# Mutating a nanobody against a Vibrionaceae acetyltransferase

The target is an acetyltransferase from Vibrionaceae, possibly a single domain of it: MYMIERATIDDIEKLVEIQVSAFENDRKQCGSGPPGFDSHEYQTQCLERYSYFVIKSSSNVVGGFYYSLSEENLSLIRLFVDPNFQRQGLGGNALNFLINQVRTGMYIELETPTFSVEVQRFYEKSGFQKVQRIQYPSGSSYLYRKLC

The starting nanobody, numbered sequentially rather than by an antibody scheme, is: EVQLVESGGGLVQPGGSLRLSCAASGVTSSINIMGWFRQAPGKGREFVATHSSYGTSSRTNYADSVKGRFTISRDNAGNSVYLQMNSLRAEDTAVYYCLFREYIERSPIGYYDYWGQGTQVTVSS

This is the structural model for those sequences.
């Protein structure tokens, strides 16, 4: 049904296209999506800066995610799926991949905007717990964690 | 630290045009968003248009209510943003606020937002 592979420079155009579609609601709420979601240069830098993977369906890139890994936790920076492929379990499969990247006793953590209710439900159903609210000048987010 | 000065508001008849300007000072980041939000009496502040700068590339966004009538642009130095407003309607009456937004890389909502003091646009016959 799907494959998860390390992203390459050849994937960047498609990854940007998917993010522009996937973060349409964030754009409407905040006047923009998350950092660099629509920038080829920014996403190219993410390949070097983070562990960046594509989600494929039948050889087509339909989503992606990237994270950083420390000795104490995995920080999921972004997870996105083409709107036409959402609600098919692809996000859950990405989270299972991430669980296999950490040792027992480590946390997987992420932030999501307080206005992104459907995203919050997804992570809560996936076993993440809301641990604090973080206030920024532009709005607020929830920090979520899952103990693995 | 970032300061914004808006200008160009005023009174105009329906169908008329205005051009808003916003000059930023204290800018230290080349990866940022400038744009316009507006607030009508008794309502919340709503998105109008943004110009996102990503070094050598950029992208514009418009609220559906203004698409085709308003055009956002930015000078070569990236420190001033403009809103050309054409075919103005009574419902465009609002205080227009300039936004400067800098990303917090890790957070999907984490921005440092700086707002101008606002400039009044009134569309009335």
């Amino acid at each position: 049904m799907y494959m998860i592979e390390r992203a390459t420079i050849d994937d960047i155009e498609k990854l940007v296209e998917i993010q522009v579609s996937a973060f349409e609601n964030d754009r409407k709420q905040c006047g923009s999506g998350p950092p660099g979601f629509d920038s080829h240069e920014y996403q190219t830098q993410c390949l070097e800066r983070y562990s960046y993977f594509v989600i494929k369906s039948s050889s087509n890139v339909v989503g992606g995610f990237y994270y950083s890994l420390s000795e104490e936790n995995l920080s999921l920076i972004r997870l996105f799926v083409d709107p036409n492929f959402q609600r098919q379990g692809l996000g859950g499969n990405a989270l299972n991949f991430l669980i296999n990247q950490v040792r027992t006793g480590m946390y997987i953590e992420l932030e999501t905007p307080t206005f992104s209710v459907e995203v919050q439900r997804f992570y809560e159903k996936s076993g993440f717990q809301k641990v604090q609210r973080i206030q920024y000048p532009s709005g607020s987010s929830y920090l979520y964690r899952k103990l693995c | 630290e970032v300061q914004l000065v808006e200008s160009g508001g005023g009174l105009v008849q329906p169908g008329g045009s205005l051009r808003l300007s916003c000059a930023a000072s204290g800018v230290t980041s080349s990866i940022n968003i400038m744009g316009w939000f507006r607030q009508a009496p008794g309502k919340g502040r709503e998105f109008v248009a943004t110009h996102s700068s990503y070094g050598t590339s950029s992208r514009t966004n418009y609220a559906d209510s203004v698409k085709g009538r308003f055009t956002i642009s930015r000078d070569n130095a990236g420190n001033s943003v403009y809103l050309q407003m054409n075919s103005l309607r009574a419902e465009d009456t609002a205080v227009y606020y300039c936004l400067f937004r800098e990303y917090i890389e890790r957070s999907p909502i984490g921005y440092y937002d700086y707002w101008g003091q606002g400039t009044q646009v009134t569309v009335s016959s």

All structures and changes in binding described here are predictions, not measurements.

1. The first candidate is Gly110→Asn, in the binder's CDR3, where the glycine only grazes target Tyr136 and Ser138. What this mutation produces is essentially unaltered predicted binding. The asparagine lies against Tyr136 and hydrogen-bonds to it, and binder Tyr103 gains a hydrogen bond to target Ser32, but binder Arg59 loses its salt bridge to target Asp38. The gains and the loss may cancel, and the starting sequence remains the working design.

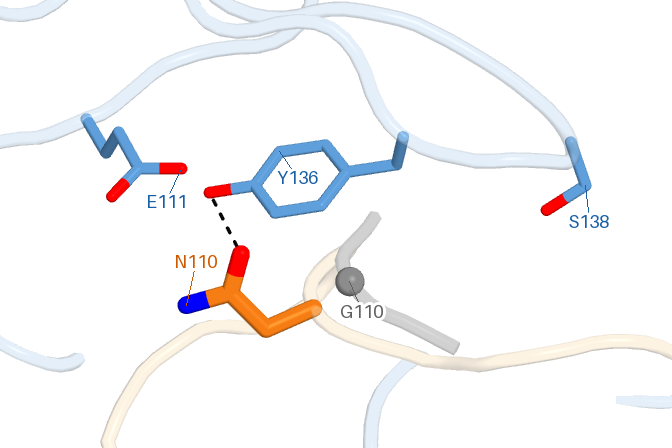
Gly110→Asn beside target Glu111, Tyr136 and Ser138, with the old side chain gray, the new one orange and target residues blue. In every panel, a dashed line is a polar contact in that particular model; the text counts only contacts that most of the models share.

2. Arg101→Met replaces a CDR3 side chain that hydrogen-bonds to the backbone of target Cys30. This variant is predicted to be a weaker binder than the working design. No reliable model of its complex emerges. Methionine is long and flexible like arginine, but it is uncharged and cannot donate that hydrogen bond, which may explain the loss.

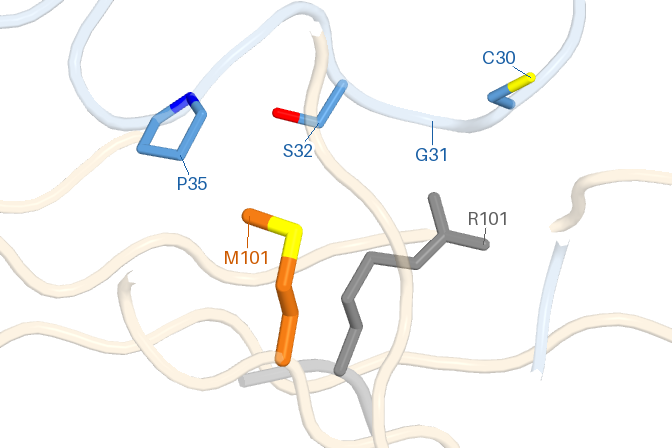
Arg101→Met with target Cys30, Gly31, Ser32 and Pro35.

3. Tyr54→Phe alters a CDR2 residue that rests against target Gly36, Asp38 and Ser39 and hydrogen-bonds to Asp38. The mutation likely disfavors complex formation, and the binder's placement becomes uncertain. Phenylalanine keeps the ring and lacks only the hydroxyl, which suggests that this position needs a hydrogen-bond donor for the aspartate.

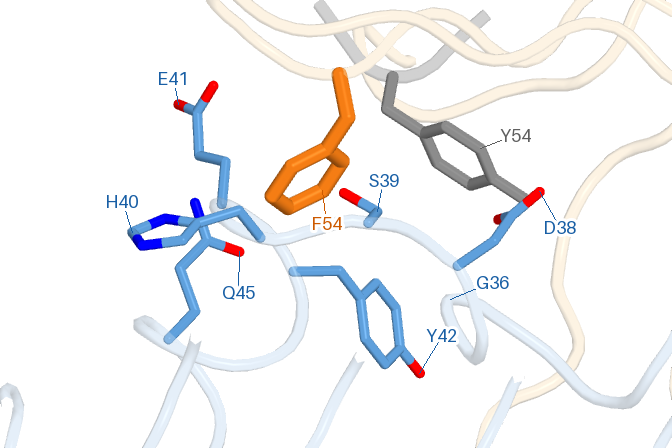
Tyr54→Phe with target Gly36, Asp38, Ser39 and Tyr42.

4. Tyr103→Ser changes the CDR3 residue whose ring lies against target Pro35. It may render the binder less potent at binding the target, according to the prediction, which finds no dependable binding geometry. Aromatic rings fit well against proline, and serine is probably too small to replace that surface.

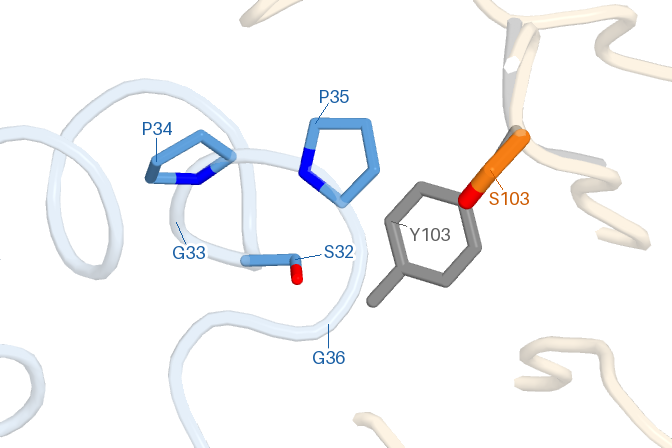
Tyr103→Ser beside the target loop from Ser32 to Gly36.

5. Tyr103→Trp/Glu105→Asp/Asp113→Arg changes three CDR3 residues. Tyr103 contacts target Pro35, Glu105 forms a salt bridge with target Arg49 and a hydrogen bond with target Tyr50, and Asp113 brushes target Pro137 and Ser138. The binder bearing these mutations is predicted to engage the target less tightly than the working design does. Its position on the target is unresolved. The shorter acid at 105 or the reversed charge at 113 could matter, but none of the three mutations can be singled out.

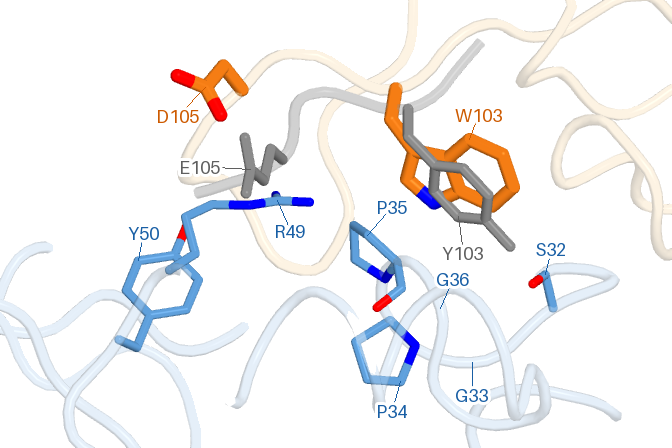
Tyr103→Trp and Glu105→Asp with target Ser32 to Gly36, Arg49 and Tyr50.

6. Thr56→Ser removes a methyl group from a CDR2 residue that hardly reaches target Glu41. With this mutation, the modelled binder appears to bind about as tightly as before. The serine hydrogen-bonds to Glu41, and binder Ile31 meets target Tyr42. A hydrogen bond at the edge of an interface competes with water, which may be why it adds so little.

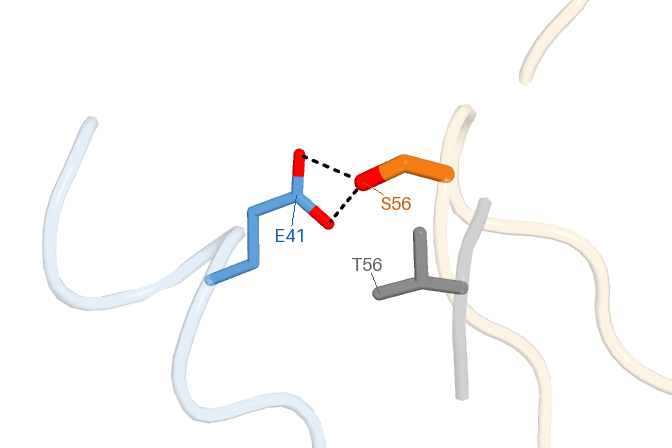
Thr56→Ser with target Glu41.

7. Ser57→Asn/Gly110→Pro/Asp113→Asn changes three binder residues that make only glancing contact: Ser57 with target Glu41, Gly110 with Tyr136 and Ser138, and Asp113 with Pro137 and Ser138. What the combination produces is weaker predicted binding, with no trustworthy arrangement of the complex. Proline restricts the backbone far more than glycine does and could distort CDR3, though its effect cannot be separated from the other two.

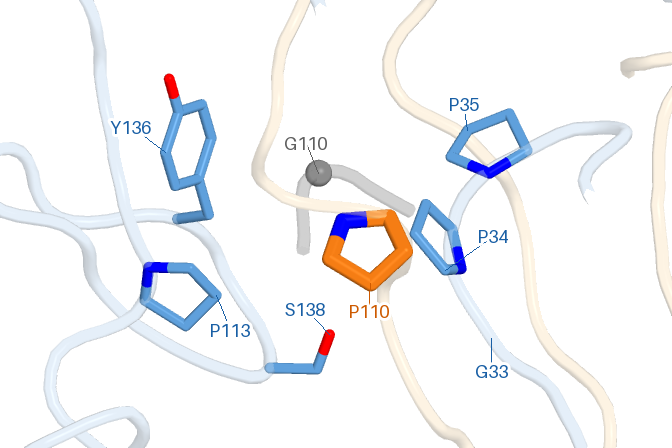
Gly110→Pro with target Gly33, Pro34, Pro35, Pro113, Tyr136 and Ser138.

8. Arg59→Met affects a CDR2 residue that leans on target Asp38 and forms a salt bridge with it. The variant is practically no different from the working design in predicted binding. Methionine keeps the contact without the charge, while binder Tyr103 gains a hydrogen bond to target Ser32 and binder Arg106 a salt bridge to target Glu111. The Asp38 salt bridge thus seems dispensable, or at least easily compensated.

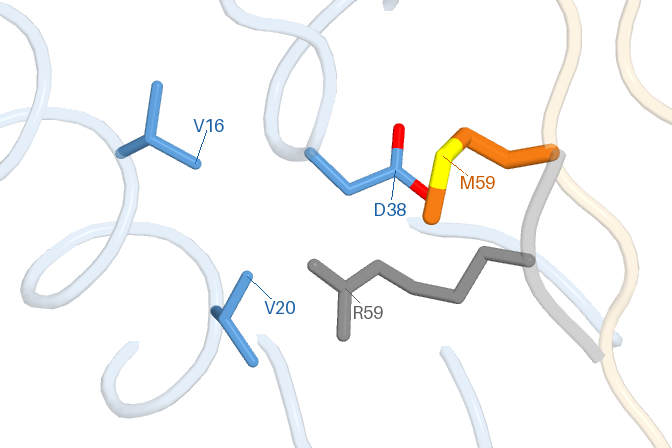
Arg59→Met with target Val16, Val20 and Asp38.

9. Tyr54→Trp returns to the binder tyrosine that touches target Gly36, Asp38 and Ser39 and hydrogen-bonds to Asp38. This mutation likely favors complex formation, and the candidate becomes the working design. Tryptophan keeps a hydrogen bond to Asp38 and spreads over Pro35, Gly36 and Phe37. Binder Ser52 also gains a hydrogen bond to target Ser32, and binder Pro108 reaches target Ile77. Tyrosine and tryptophan both offer a donor that phenylalanine lacks, and the broader indole probably covers this loop better.

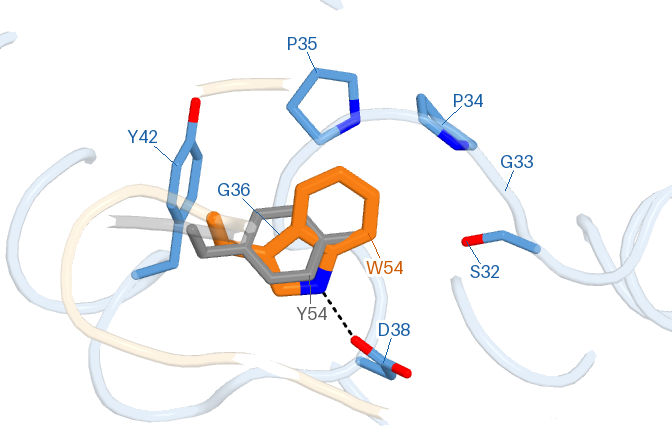
Tyr54→Trp with target Ser32 to Gly36, Asp38 and Tyr42, the old binder overlaid on the new pose.

10. Ser52→Arg/Ser57→Arg/Pro108→Leu enlarges three binder residues. In the working design, Ser52 hydrogen-bonds to target Ser32, Ser57 skims Ser39 and Glu41, and Pro108 sits against Ile77 and Arg78. The combination may render the binder less potent at binding the target, by prediction. Arg52 finds no lasting partner, Arg57 scarcely meets Glu41, and Leu108 lies against target Phe23, Pro34 and Pro113. The whole binder shifts, making a few new contacts but pulling its framework residues Phe37 and Phe47 away from target Cys30, and Phe47 from Gly31 too. The added bulk may disturb the fit, although no single mutation can be blamed.

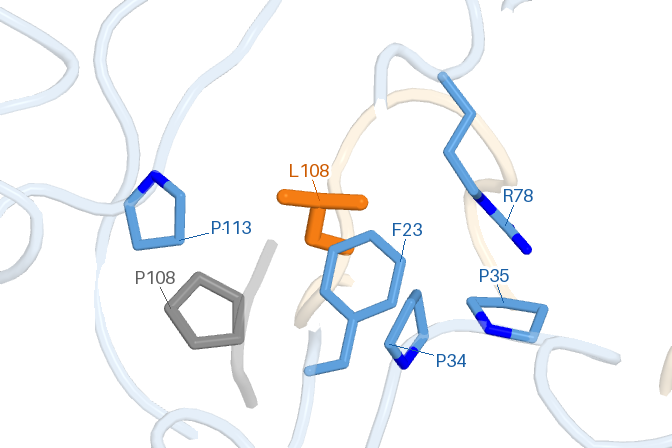
Pro108→Leu with target Phe23, Pro34, Pro35, Arg78 and Pro113, the old binder overlaid on the new pose.

11. Ser52→Ile changes only the CDR2 serine that hydrogen-bonds to target Ser32. The binder bearing it is predicted to engage the target far less tightly than the working design does. Isoleucine touches Ser32 without bonding to it, and binder Pro108 loses contact with target Ile77. Together with the arginine candidate, this suggests that there is little room here for a large side chain.

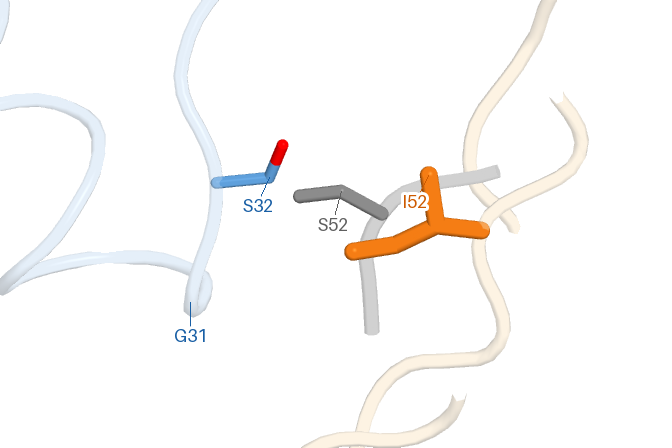
Ser52→Ile with target Gly31 and Ser32.

12. Tyr103→Trp/Pro108→Thr/Tyr112→Ile reworks CDR3. Tyr103 currently lies against target Pro34 and Pro35 and hydrogen-bonds to the Gly33 backbone, Pro108 contacts Ile77 and Arg78, and Tyr112 contacts Tyr136 and Ser138. With these mutations, the modelled binder appears to bind more tightly, and all three join the working design. Trp103 rests on Pro35, Thr108 grazes the same proline, and Ile112 settles against Pro137.

Nonpolar contact with the prolines may help, but the contacts do not clearly explain the gain. Binder Phe47 leaves target Cys30, and both the Ser52 hydrogen bond to target Ser32 and the Glu105 salt bridge to target Arg49 disappear, so neither bond seems essential. Trp103 also appeared in candidate 5, with different companions and the opposite outcome, so credit belongs to the set.

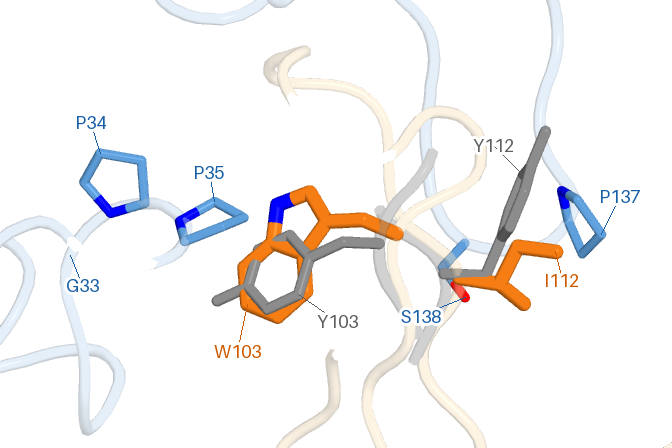
Tyr112→Ile and Tyr103→Trp with target Gly33, Pro34, Pro35, Pro137 and Ser138, the old binder overlaid on the new pose.

13. Thr56→Ser is tested again in the new working design, where the threonine just brushes target Gln45. What it produces is roughly unaltered predicted binding. The serine once more hydrogen-bonds to target Glu41. The same result in two backgrounds suggests that this bond is worth little, and Thr56 stays.

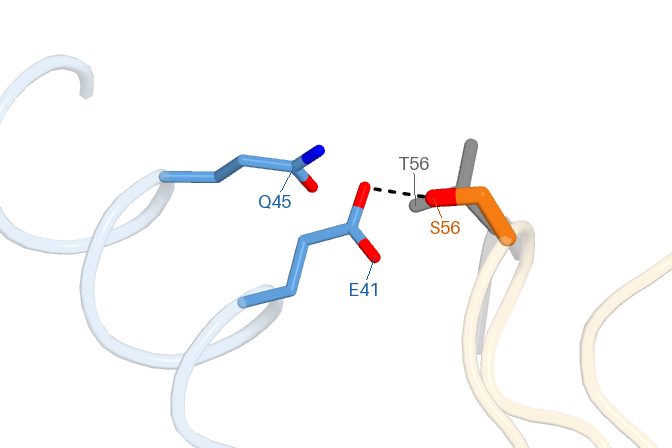
Thr56→Ser with target Glu41 and Gln45.

14. Arg106→Gly removes a CDR3 side chain that now sits close to the like charge of target Arg49. The variant is predicted to be a stronger binder than the working design, and it takes over that role. Glycine makes no persistent contact with the target. The likely benefit is relief of repulsion between the two arginines, though added loop flexibility could also contribute. A mutation can help without creating a contact.

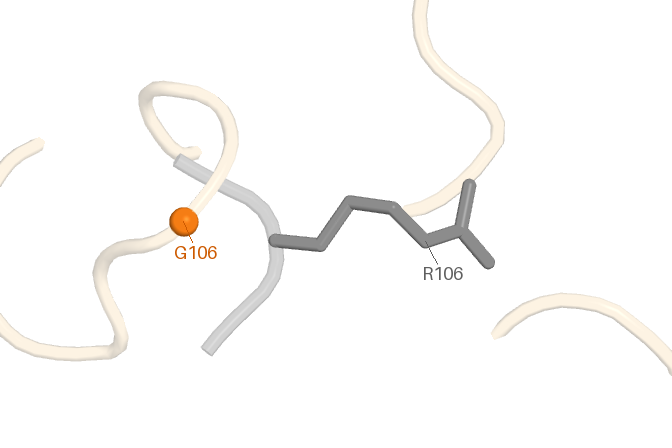
Arg106→Gly, the old binder overlaid on the new pose, with no target residue near enough to draw.

15. Arg59→Phe replaces a binder arginine that now lies along target Asp38 and hydrogen-bonds to its backbone. The mutation likely leaves complex formation about the same and is not carried forward. The ring contacts Asp38 and Ser39, and binder Asn61 gains a hydrogen bond to the backbone of target Gly31. Meanwhile, binder Phe47, Ser57 and Tyr62 lose their respective contacts with target Lys28, Glu41 and Arg27. As with methionine, an uncharged side chain seems able to fill this position.

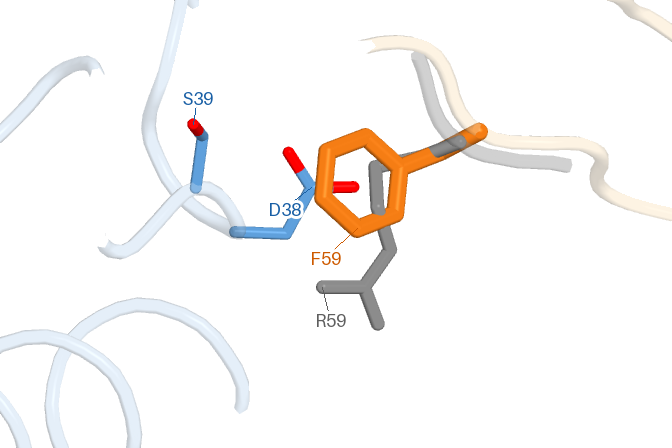
Arg59→Phe with target Asp38 and Ser39.

16. Ser107→Ile enlarges a CDR3 residue that makes only faint contact with target Tyr136. By prediction, it may render the binder less potent at binding the target, so Ser107 stays. Isoleucine does press against Tyr136, and binder Ile109 reaches target Ser141. However, binder Thr108 loses target Pro35 and binder Phe47 loses target Lys28. The branched side chain may gain its local contact at the expense of the wider fit.

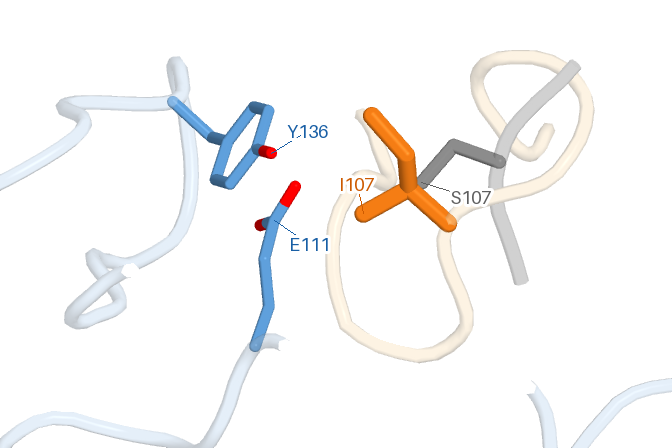
Ser107→Ile with target Glu111 and Tyr136.

The best design overall is candidate 14, which carries Tyr54→Trp/Tyr103→Trp/Arg106→Gly/Pro108→Thr/Tyr112→Ile. It is predicted to bind far better than the starting nanobody, though its modelled interface is only moderately certain.

Its sequence is: EVQLVESGGGLVQPGGSLRLSCAASGVTSSINIMGWFRQAPGKGREFVATHSSWGTSSRTNYADSVKGRFTISRDNAGNSVYLQMNSLRAEDTAVYYCLFREWIEGSTIGYIDYWGQGTQVTVSS

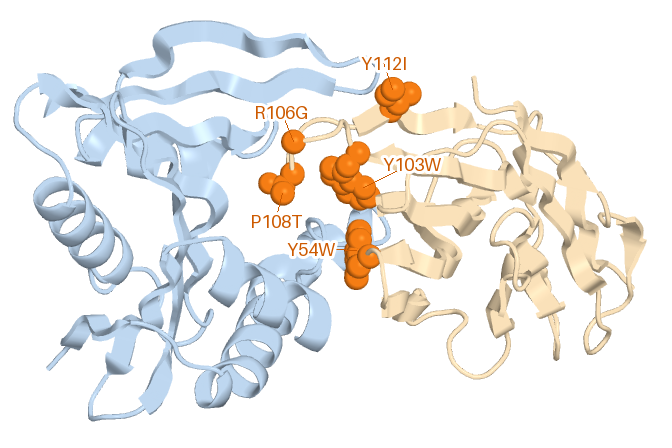
The final complex, with the target pale blue, the binder pale orange and the side chains that differ from the start as orange spheres.

The predictions favor a binder that covers the target's Gly31 to Ser39 loop with broad side chains. Target Pro35 is central, contacted by binder Ile31, Trp54, Trp103 and Thr108. Position 54 does best with a large aromatic that can also donate a hydrogen bond to target Asp38, and position 103 appears to need a ring. The binder's framework supports this region, with Phe37, Phe47, Asn61 and Tyr62 meeting target Arg27, Lys28, Cys30 and Gly31. At a second patch, the binder's isoleucines supply nonpolar contact: Ile104 with target Tyr136, Ile109 with Glu111 and Pro113, and Ile112 with Pro137.

The predictions also favor keeping binder positions 52 and 107 small and retaining Arg101, although that arginine has no clear target contact in the final model. Position 56 accepts serine or threonine, and position 59 accepts arginine, methionine or phenylalanine. They disfavor losing the donor at 54, shrinking 103 to serine, and leaving a positive charge at 106 when it lies beside target Arg49.